The target was the bacterial small ribosomal subunit protein bS20.

Target sequence: MANTKSAKKRVLQNESRRQRNVARRSAIKTAAKKVIDALSSNDITGARELLIKAESQIARACGKGVLKKNTAARRVSVLAKKVAKAELAQ

Starting nanobody, numbered sequentially along the chain: QVQLQESGGGLVQAGGSLRLSCAASGYPFSRLMMGWYRQAPGKEREFVAAILDTGTTFYADSVKGRFTISRDNAKNTVYLQMNSLKPEDTAVYYCAALLTRGSTSTKYWGQGTQVTVSS

A model of the two together, with the target as the first chain:
Amino acid sequence: MANTKSAKKRVLQNESRRQRNVARRSAIKTAAKKVIDALSSNDITGARELLIKAESQIARACGKGVLKKNTAARRVSVLAKKVAKAELAQ
Amino acid sequence: QVQLQESGGGLVQAGGSLRLSCAASGYPFSRLMMGWYRQAPGKEREFVAAILDTGTTFYADSVKGRFTISRDNAKNTVYLQMNSLKPEDTAVYYCAALLTRGSTSTKYWGQGTQVTVSS
Repeated sequence: MANTKSAKKRVLQNESRRQRNVARRSAIKTAAKKVIDALSSNDITGARELLIKAESQIARACGKGVLKKNTAARRVSVLAKKVAKAELAQ
Repeated sequence: QVQLQESGGGLVQAGGSLRLSCAASGYPFSRLMMGWYRQAPGKEREFVAAILDTGTTFYADSVKGRFTISRDNAKNTVYLQMNSLKPEDTAVYYCAALLTRGSTSTKYWGQGTQVTVSS
């Protein structure tokens, strides 16, 4: 029979994991916004650098199981196309 | 290494039409983003049109409604249909390819083809 101490430990571990996953998703949203903001400022070189960082964060979230592989690829692709459009327009 | 060859340039009267072609080799064409740029004497090279690997197109304001970019992946070729040509369109037109690998991209250029629009 499981004791109350073991049940409390599982609840705390589940809550901690949930909060870390929320933070990871929020960080990805922020990284994507930084890319968009750089493009809006016509800082295309900076946008490319920020895209690299956003890709790394999205890949990490995928590896931690926060994002599915196809969702991660799609989010990187959307940002990369926006940056490429700006690079082509130069 | 991507290689690009433009063709179809020439002399045309104002109001006329011309179609440029650019054949690409050295990489799977369906994965390339393609563009057209132009450089008039004494001016900097400027963007004209682009077509992404998805088929989405973009145009400079100065050519919208007159120029159409398209691609034929079976022929590894991108086209620029230029209608209602003006003397201001006179330039060397360059084909470009953008190859993106993850967050890294490389731009490749053709040698250019002359377009001259007489009044």

All structures and effects on binding described here were computed predictions, not laboratory measurements.

The first mutant combined Phe58Pro in CDR2 with Ser103Asp in CDR3. Put simply, it was predicted to stick less tightly than the starting design, which remained the reference. Phe58 had rested against target Lys85, while Ser103 had hydrogen-bonded to target Arg48 and Glu55 and touched Leu51 and Ile52. The mutant could not be placed reliably. Aspartate may have repelled target Glu55, or proline may have distorted its strand.

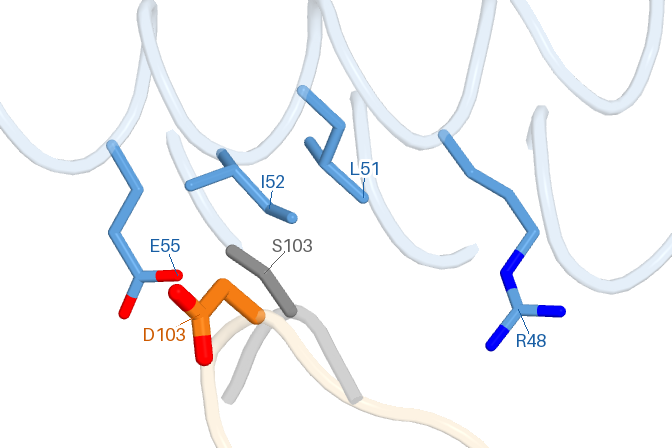
Ser103Asp, with the old side chain in gray, the new one in orange, and target Arg48, Leu51, Ile52 and Glu55 in blue. Dashes in these pictures mark polar contacts in a single prediction; the discussion ignores those that don't recur across predictions.

Given Ser103Ala alone, predicted binding rose sharply. Alanine gave up the side-chain hydrogen bond to target Glu55 but kept the backbone bonds to Arg48 and Glu55, and nestled against Leu51, Ile52 and Glu55. Binder Phe58 also gained contact with target Ala89. A methyl group probably suited this partly nonpolar spot better than a hydroxyl, which is costly to strip of water. This mutant became the reference.

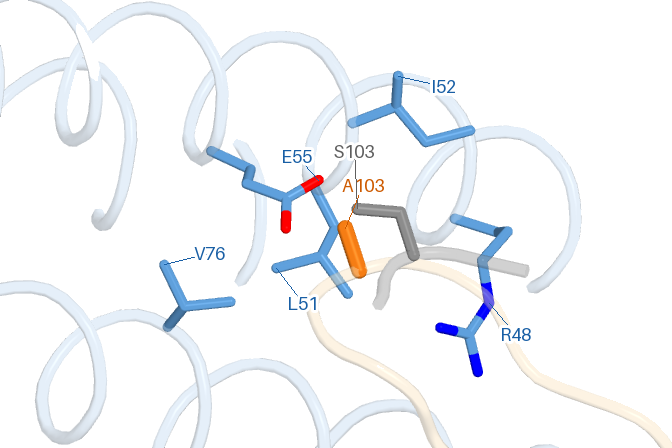
Ser103Ala among target Arg48, Leu51, Ile52, Glu55 and Val76.

Gly102Val in CDR3, compared with the reference, was predicted to leave affinity about the same. Glycine had grazed target Glu55, Val76 and Ala80, whereas valine brushed Arg48 and Ile52 in a shifted pose. Binder Leu52, Thr56 and Leu98 gained contacts while Met33 and Phe47 lost some, perhaps an even trade. The change was not kept.

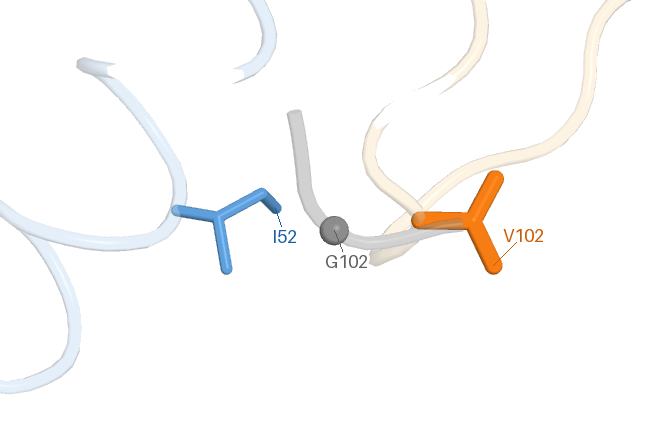
Gly102Val near target Ile52, with the old binder laid onto the new pose.

For Phe58Ile together with Thr100Glu, the direction of predicted binding was upward. In CDR3, Thr100 had only skimmed target Ala84, but glutamate formed a salt bridge with Arg48 and lay against Ala80 and Ala84. Ile58 kept phenylalanine's contact with target Lys85 while losing Leu88 and Ala89, and binder Thr104 now met target Ile52. The new charge pair seemed a plausible source of the gain, although neither change was tested alone. Both were carried into the reference.

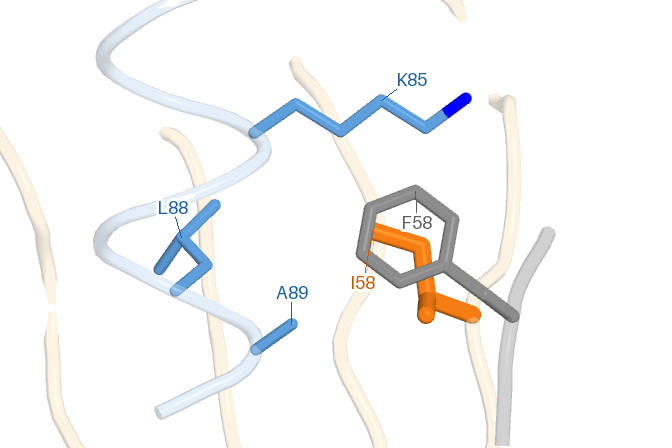
Phe58Ile beside target Lys85, Leu88 and Ala89.

Binding-wise, the mutant with Leu52Trp, Glu100Met and Gly102Tyr was predicted to be severely impaired. No dependable pose emerged. Methionine could not replace the salt bridge from Glu100 to target Arg48. Binder Leu52 in CDR2 and Gly102 had made only glancing contacts, and large aromatic rings may not have fitted there. The reference stood.

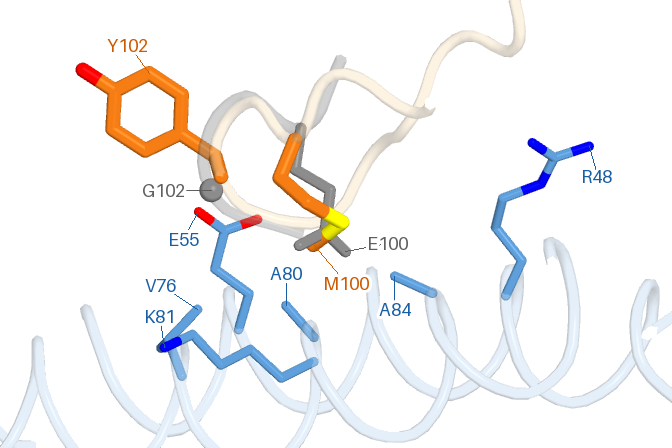
Glu100Met and Gly102Tyr with target Arg48, Glu55, Val76, Ala80, Lys81 and Ala84.

Put simply, Lys107Phe in CDR3 made the modelled binder stick far less tightly. Lysine had made only marginal contact with target Glu87, and the mutant's placement was too uncertain to show what phenylalanine did. The contacts did not explain so large a loss, and the mutant was set aside.

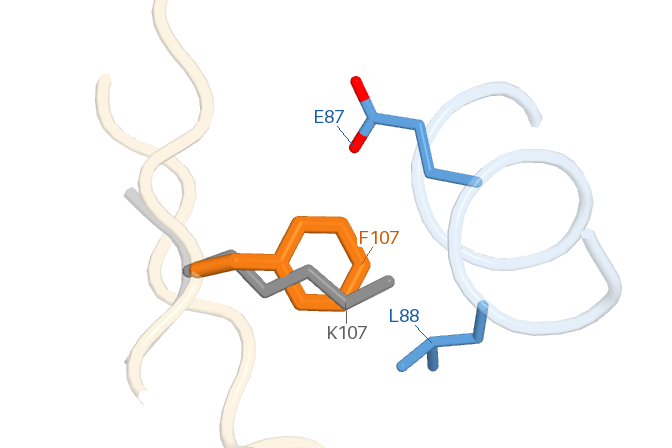
Lys107Phe laid onto the earlier pose, near target Glu87 and Leu88.

Given Asp53Tyr, Gly102Ala and Ser105Arg, computed binding dropped steeply. Asp53 in CDR2 had formed a salt bridge with target Lys81, Ser105 in CDR3 had hydrogen-bonded to target Arg48 and Glu87, and Gly102 had contributed little contact. The mutant had no trustworthy pose. Removing the acid and bringing a positive charge toward target Arg48 could both have hurt. None of the changes was retained.

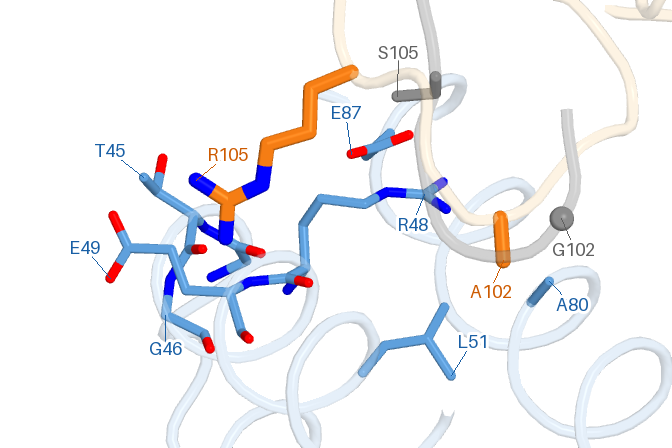
Ser105Arg and Gly102Ala laid onto the earlier pose, with target residues including Arg48, Leu51, Ala80 and Glu87.

Ser105Ile, compared with the reference, was predicted to reduce affinity greatly. The hydrogen bonds to target Arg48 and Glu87 disappeared, and isoleucine found no lasting partner. The pose shifted, separating binder Glu100 from target Arg48 and Ala84, and binder Met33 from target Leu88. This suggested that the small hydroxyl side chain helped position CDR3, supporting contacts beyond its own. Serine stayed.

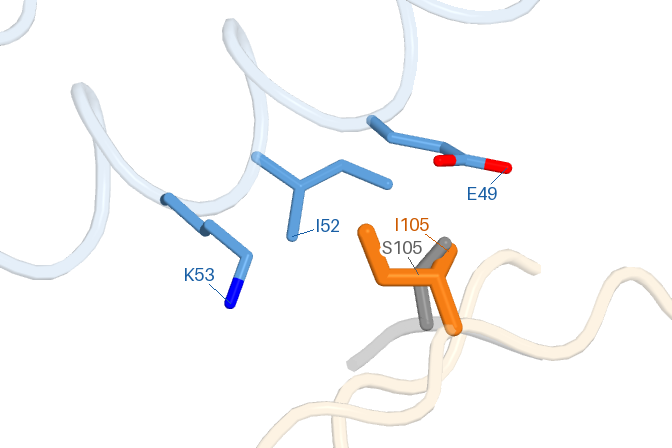
Ser105Ile with target Glu49, Ile52 and Lys53, the old binder laid onto the new pose.

With Met33Tyr in CDR1 and Ala50Leu in CDR2, predicted binding headed sharply downward. Both original residues had pressed against target Leu88, and Met33 also against Ala84. The mutant could not be positioned with confidence. Enlarging both side chains may have crowded the space that received target Leu88, though either change could have been responsible. The reference was kept.

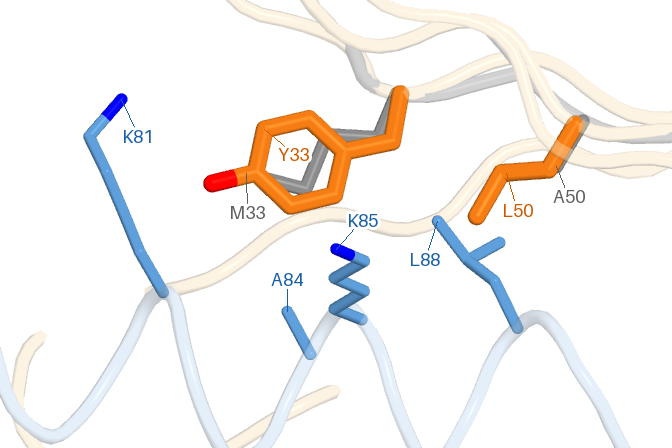
Met33Tyr and Ala50Leu laid onto the earlier pose, facing target Lys81, Ala84, Lys85 and Leu88.

In modelled binding, the Glu100Arg and Thr104Gln mutant was heavily impaired. Arg100 formed a salt bridge with target Glu87 but put a positive charge beside Arg48, the former partner of glutamate. Gln104 left target Ile52 and only grazed Thr45. The binder moved and gained some packing, but its losses included the bridge from Asp53 to target Lys81. The new interactions apparently could not replace the old ones, and both changes were dropped.

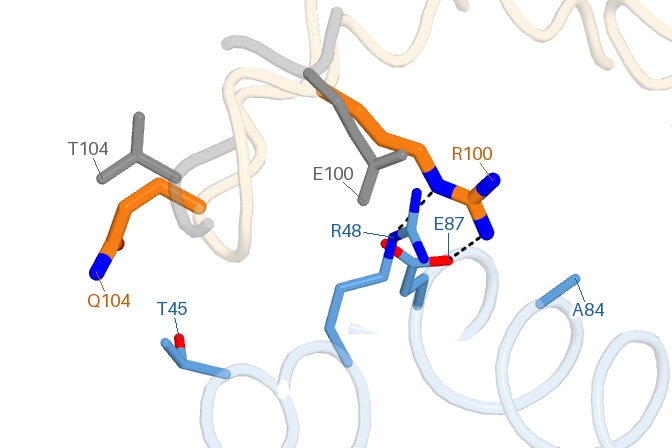
Glu100Arg and Thr104Gln with target Thr45, Arg48, Ala84 and Glu87, the old binder laid onto the new pose.

In short, Ile58Leu with Thr104Ile was predicted to leave the binder sticking about as before. Leu58 still lay against target Lys85, and Ile104 against target Ile52. Binder Leu52 gained contact with target Leu88, while Glu100 lost its contact with target Ala84. Both positions seemed to tolerate a similarly sized side chain that preserved the packing. The reference did not change.

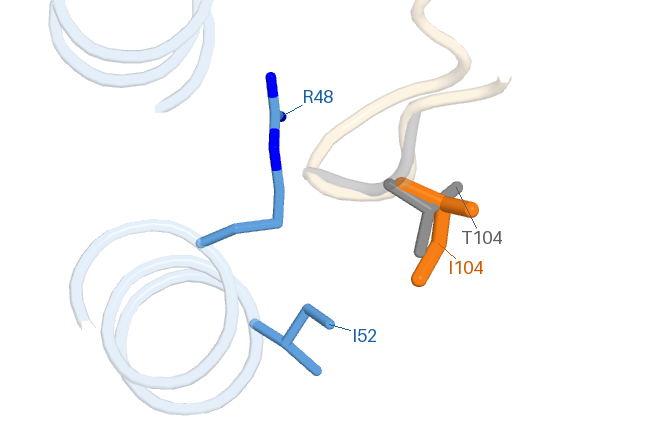
Thr104Ile beside target Arg48 and Ile52.

Given Leu52Phe and Glu100Ile, predicted binding fell a long way. Phe52 settled against target Lys85 and Leu88, where leucine had scarcely reached Leu88. Ile100 kept contact with target Ala84 but lost Ala80 and the salt bridge to Arg48. Added nonpolar contact apparently did not compensate for the missing charge pair, although a cost from phenylalanine itself could not be excluded. Neither change was kept.

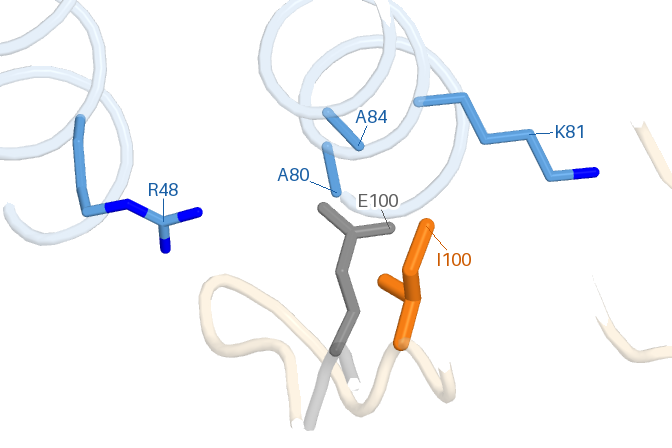
Glu100Ile with target Arg48, Ala80, Lys81 and Ala84.

Leu98Lys, Glu100Gln and Ser105Leu, all in CDR3, were together predicted to reduce affinity far below that of the reference. No reliable complex was obtained. Lysine put a charge where leucine had covered target Ala84 and Leu88, glutamine neutralized the partner of target Arg48, and Leu105 lacked the hydroxyl that had bonded to target Arg48 and Glu87. Any of these could have contributed, and all were discarded.

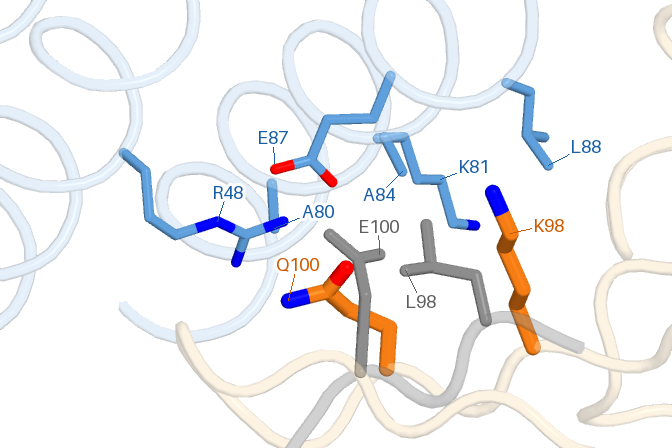
Glu100Gln and Leu98Lys with target Arg48, Ala80, Lys81, Ala84, Glu87 and Leu88.

For Asp53Tyr with Thr104Phe, the computed direction of binding was steeply downward. Asp53 had paired with target Lys81, and Thr104 had leaned on target Ile52. The mutant's pose was unresolved, so loss of the salt bridge and excess aromatic bulk both remained possible explanations. The reference stood.

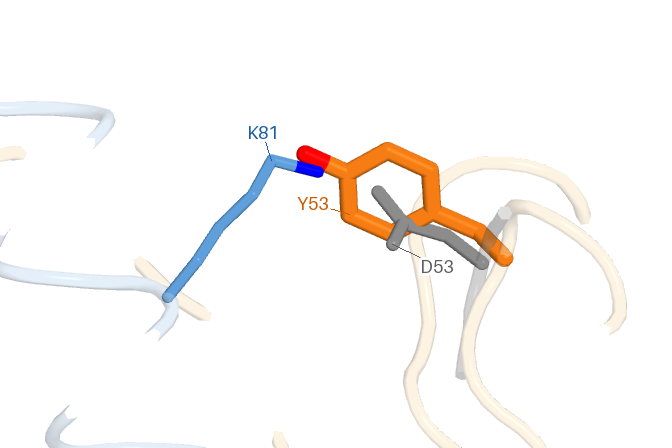
Asp53Tyr laid onto the earlier pose, beside target Lys81.

Binding-wise, the Glu100Gly and Ala103Asn mutant was predicted to be much weaker. It gave no credible pose. Glycine removed the side chain that had reached target Arg48, Ala80 and Ala84, and may have loosened the loop. Asparagine was perhaps too large and polar for alanine's place against target Leu51, Ile52 and Glu55. Neither change went forward.

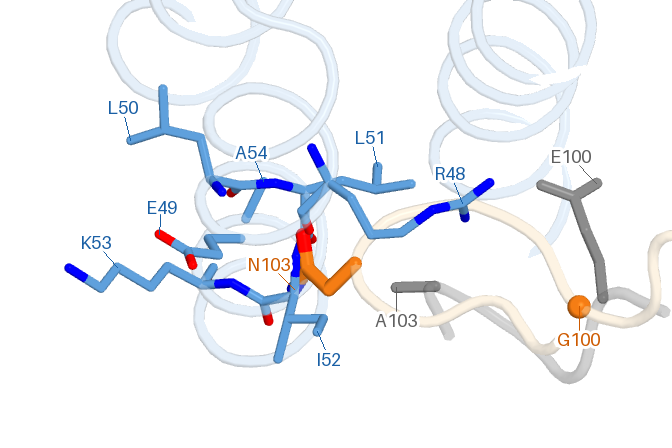
Ala103Asn and Glu100Gly laid onto the earlier pose, along target Arg48 to Ala54.

Put simply, Thr54Asp, Thr56Tyr and Lys107Phe together made the modelled binder stick more tightly. Neither CDR2 threonine had engaged the target consistently. Now Asp54 formed a salt bridge with target Lys81, Tyr56 rested on target Lys85, and Phe107 lay against target Glu87 and Leu88. Binder Leu52 gained contact with target Lys81 and Leu88, although Glu100 lost target Ala84 and approached the like charge of Glu87. Since Lys107Phe alone had fared very poorly, the CDR2 changes presumably either outweighed its cost or helped the ring fit. All three entered the reference.

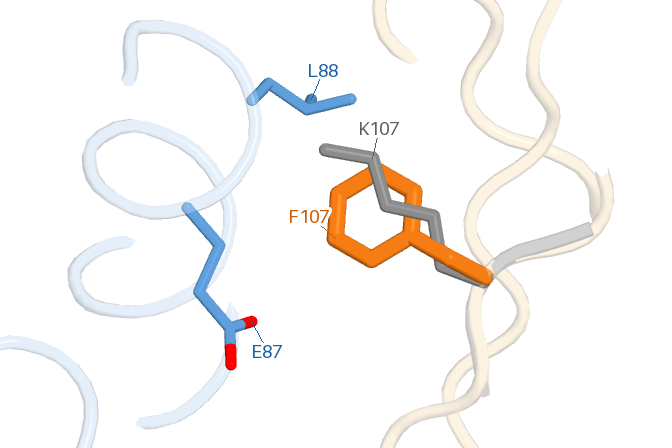
Lys107Phe beside target Glu87 and Leu88.

Given Asp53Asn alone, predicted binding dropped sharply. Asparagine is close to aspartate in size but lacks the charge needed for the salt bridge to target Lys81, and the mutant could not be placed reliably. The charge at binder position 53 therefore seemed important even with Asp54 next door, consistent with both mutants containing Asp53Tyr. Aspartate was retained.

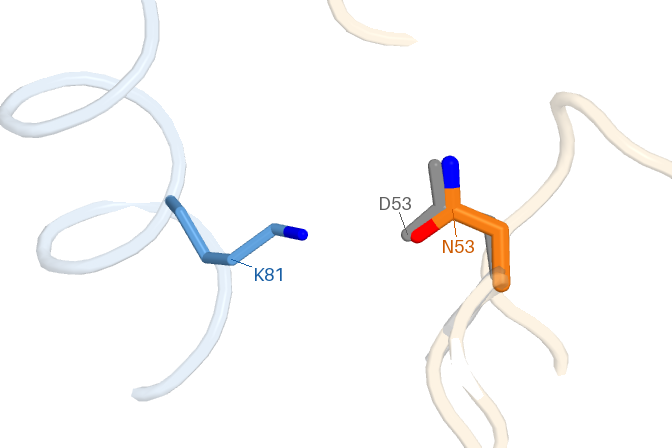
Asp53Asn laid onto the earlier pose, beside target Lys81.

Leu98Val with Ala103Ser, compared with the reference, was predicted to reduce affinity greatly. The resulting pose was uncertain. Valine may have been too short to reproduce leucine's contacts with target Ala84 and Leu88. Serine restored the hydroxyl near target Leu51 and Ile52, reversing an earlier favorable change, so the loss could not be assigned to valine. The reference was kept.

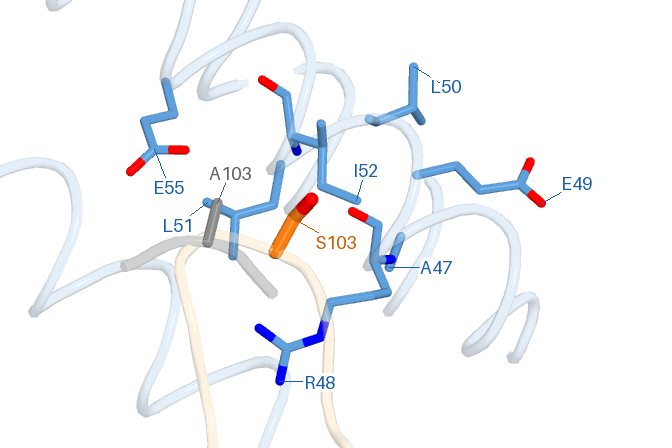
Ala103Ser laid onto the earlier pose, with target residues including Arg48, Leu51, Ile52 and Glu55.

The best design overall carried Thr54Asp, Thr56Tyr, Phe58Ile, Thr100Glu, Ser103Ala and Lys107Phe. It was predicted to bind far better than the start, with moderate confidence in its modelled interface.

Final sequence: QVQLQESGGGLVQAGGSLRLSCAASGYPFSRLMMGWYRQAPGKEREFVAAILDDGYTIYADSVKGRFTISRDNAKNTVYLQMNSLKPEDTAVYYCAALLERGATSTFYWGQGTQVTVSS

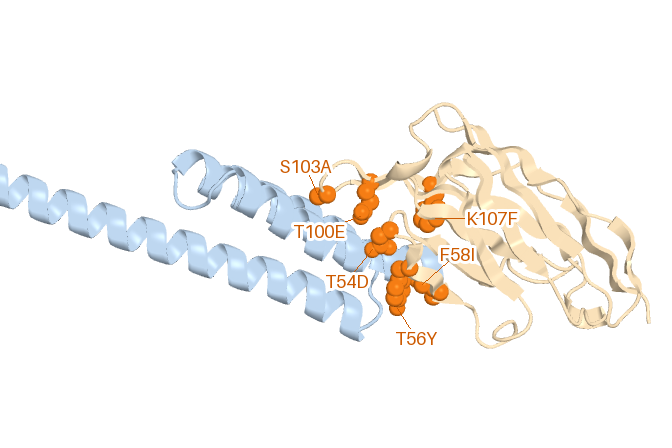
The whole final complex, with the target in pale blue, the binder in pale orange and side chains that differ from the start as orange spheres.

The predictions favored a binder that paired with the charges on the target's helices and fitted closely around the nonpolar patches between them. In CDR3, this meant a small nonpolar Ala103 against target Leu51 and Ile52, with its backbone bonded to Arg48 and Glu55. It also meant an acidic Glu100 facing target Arg48 and a small hydroxyl-bearing Ser105 linking target Arg48 and Glu87. In CDR2, they favored a negative charge at Asp53 opposite target Lys81.

Binder Met33, Phe47, Ala50, Leu52 and Leu98 supplied a nonpolar surface around target Leu88, whose backbone hydrogen-bonded to framework Tyr37. Binder Asp54, Tyr56 and Phe107 were favored as a set, with no evidence that any helped alone. There was some latitude for isoleucine or leucine at binder position 58, glycine or valine at 102, and threonine or isoleucine at 104.

The predictions argued most directly against neutralizing binder Asp53, putting a bulkier nonpolar residue at 105, keeping a hydroxyl at 103, or adding Phe107 by itself. On the evidence of combined changes only, they also disfavored removing the acid at 100, enlarging positions 33, 50 and 52, and shortening or charging Leu98.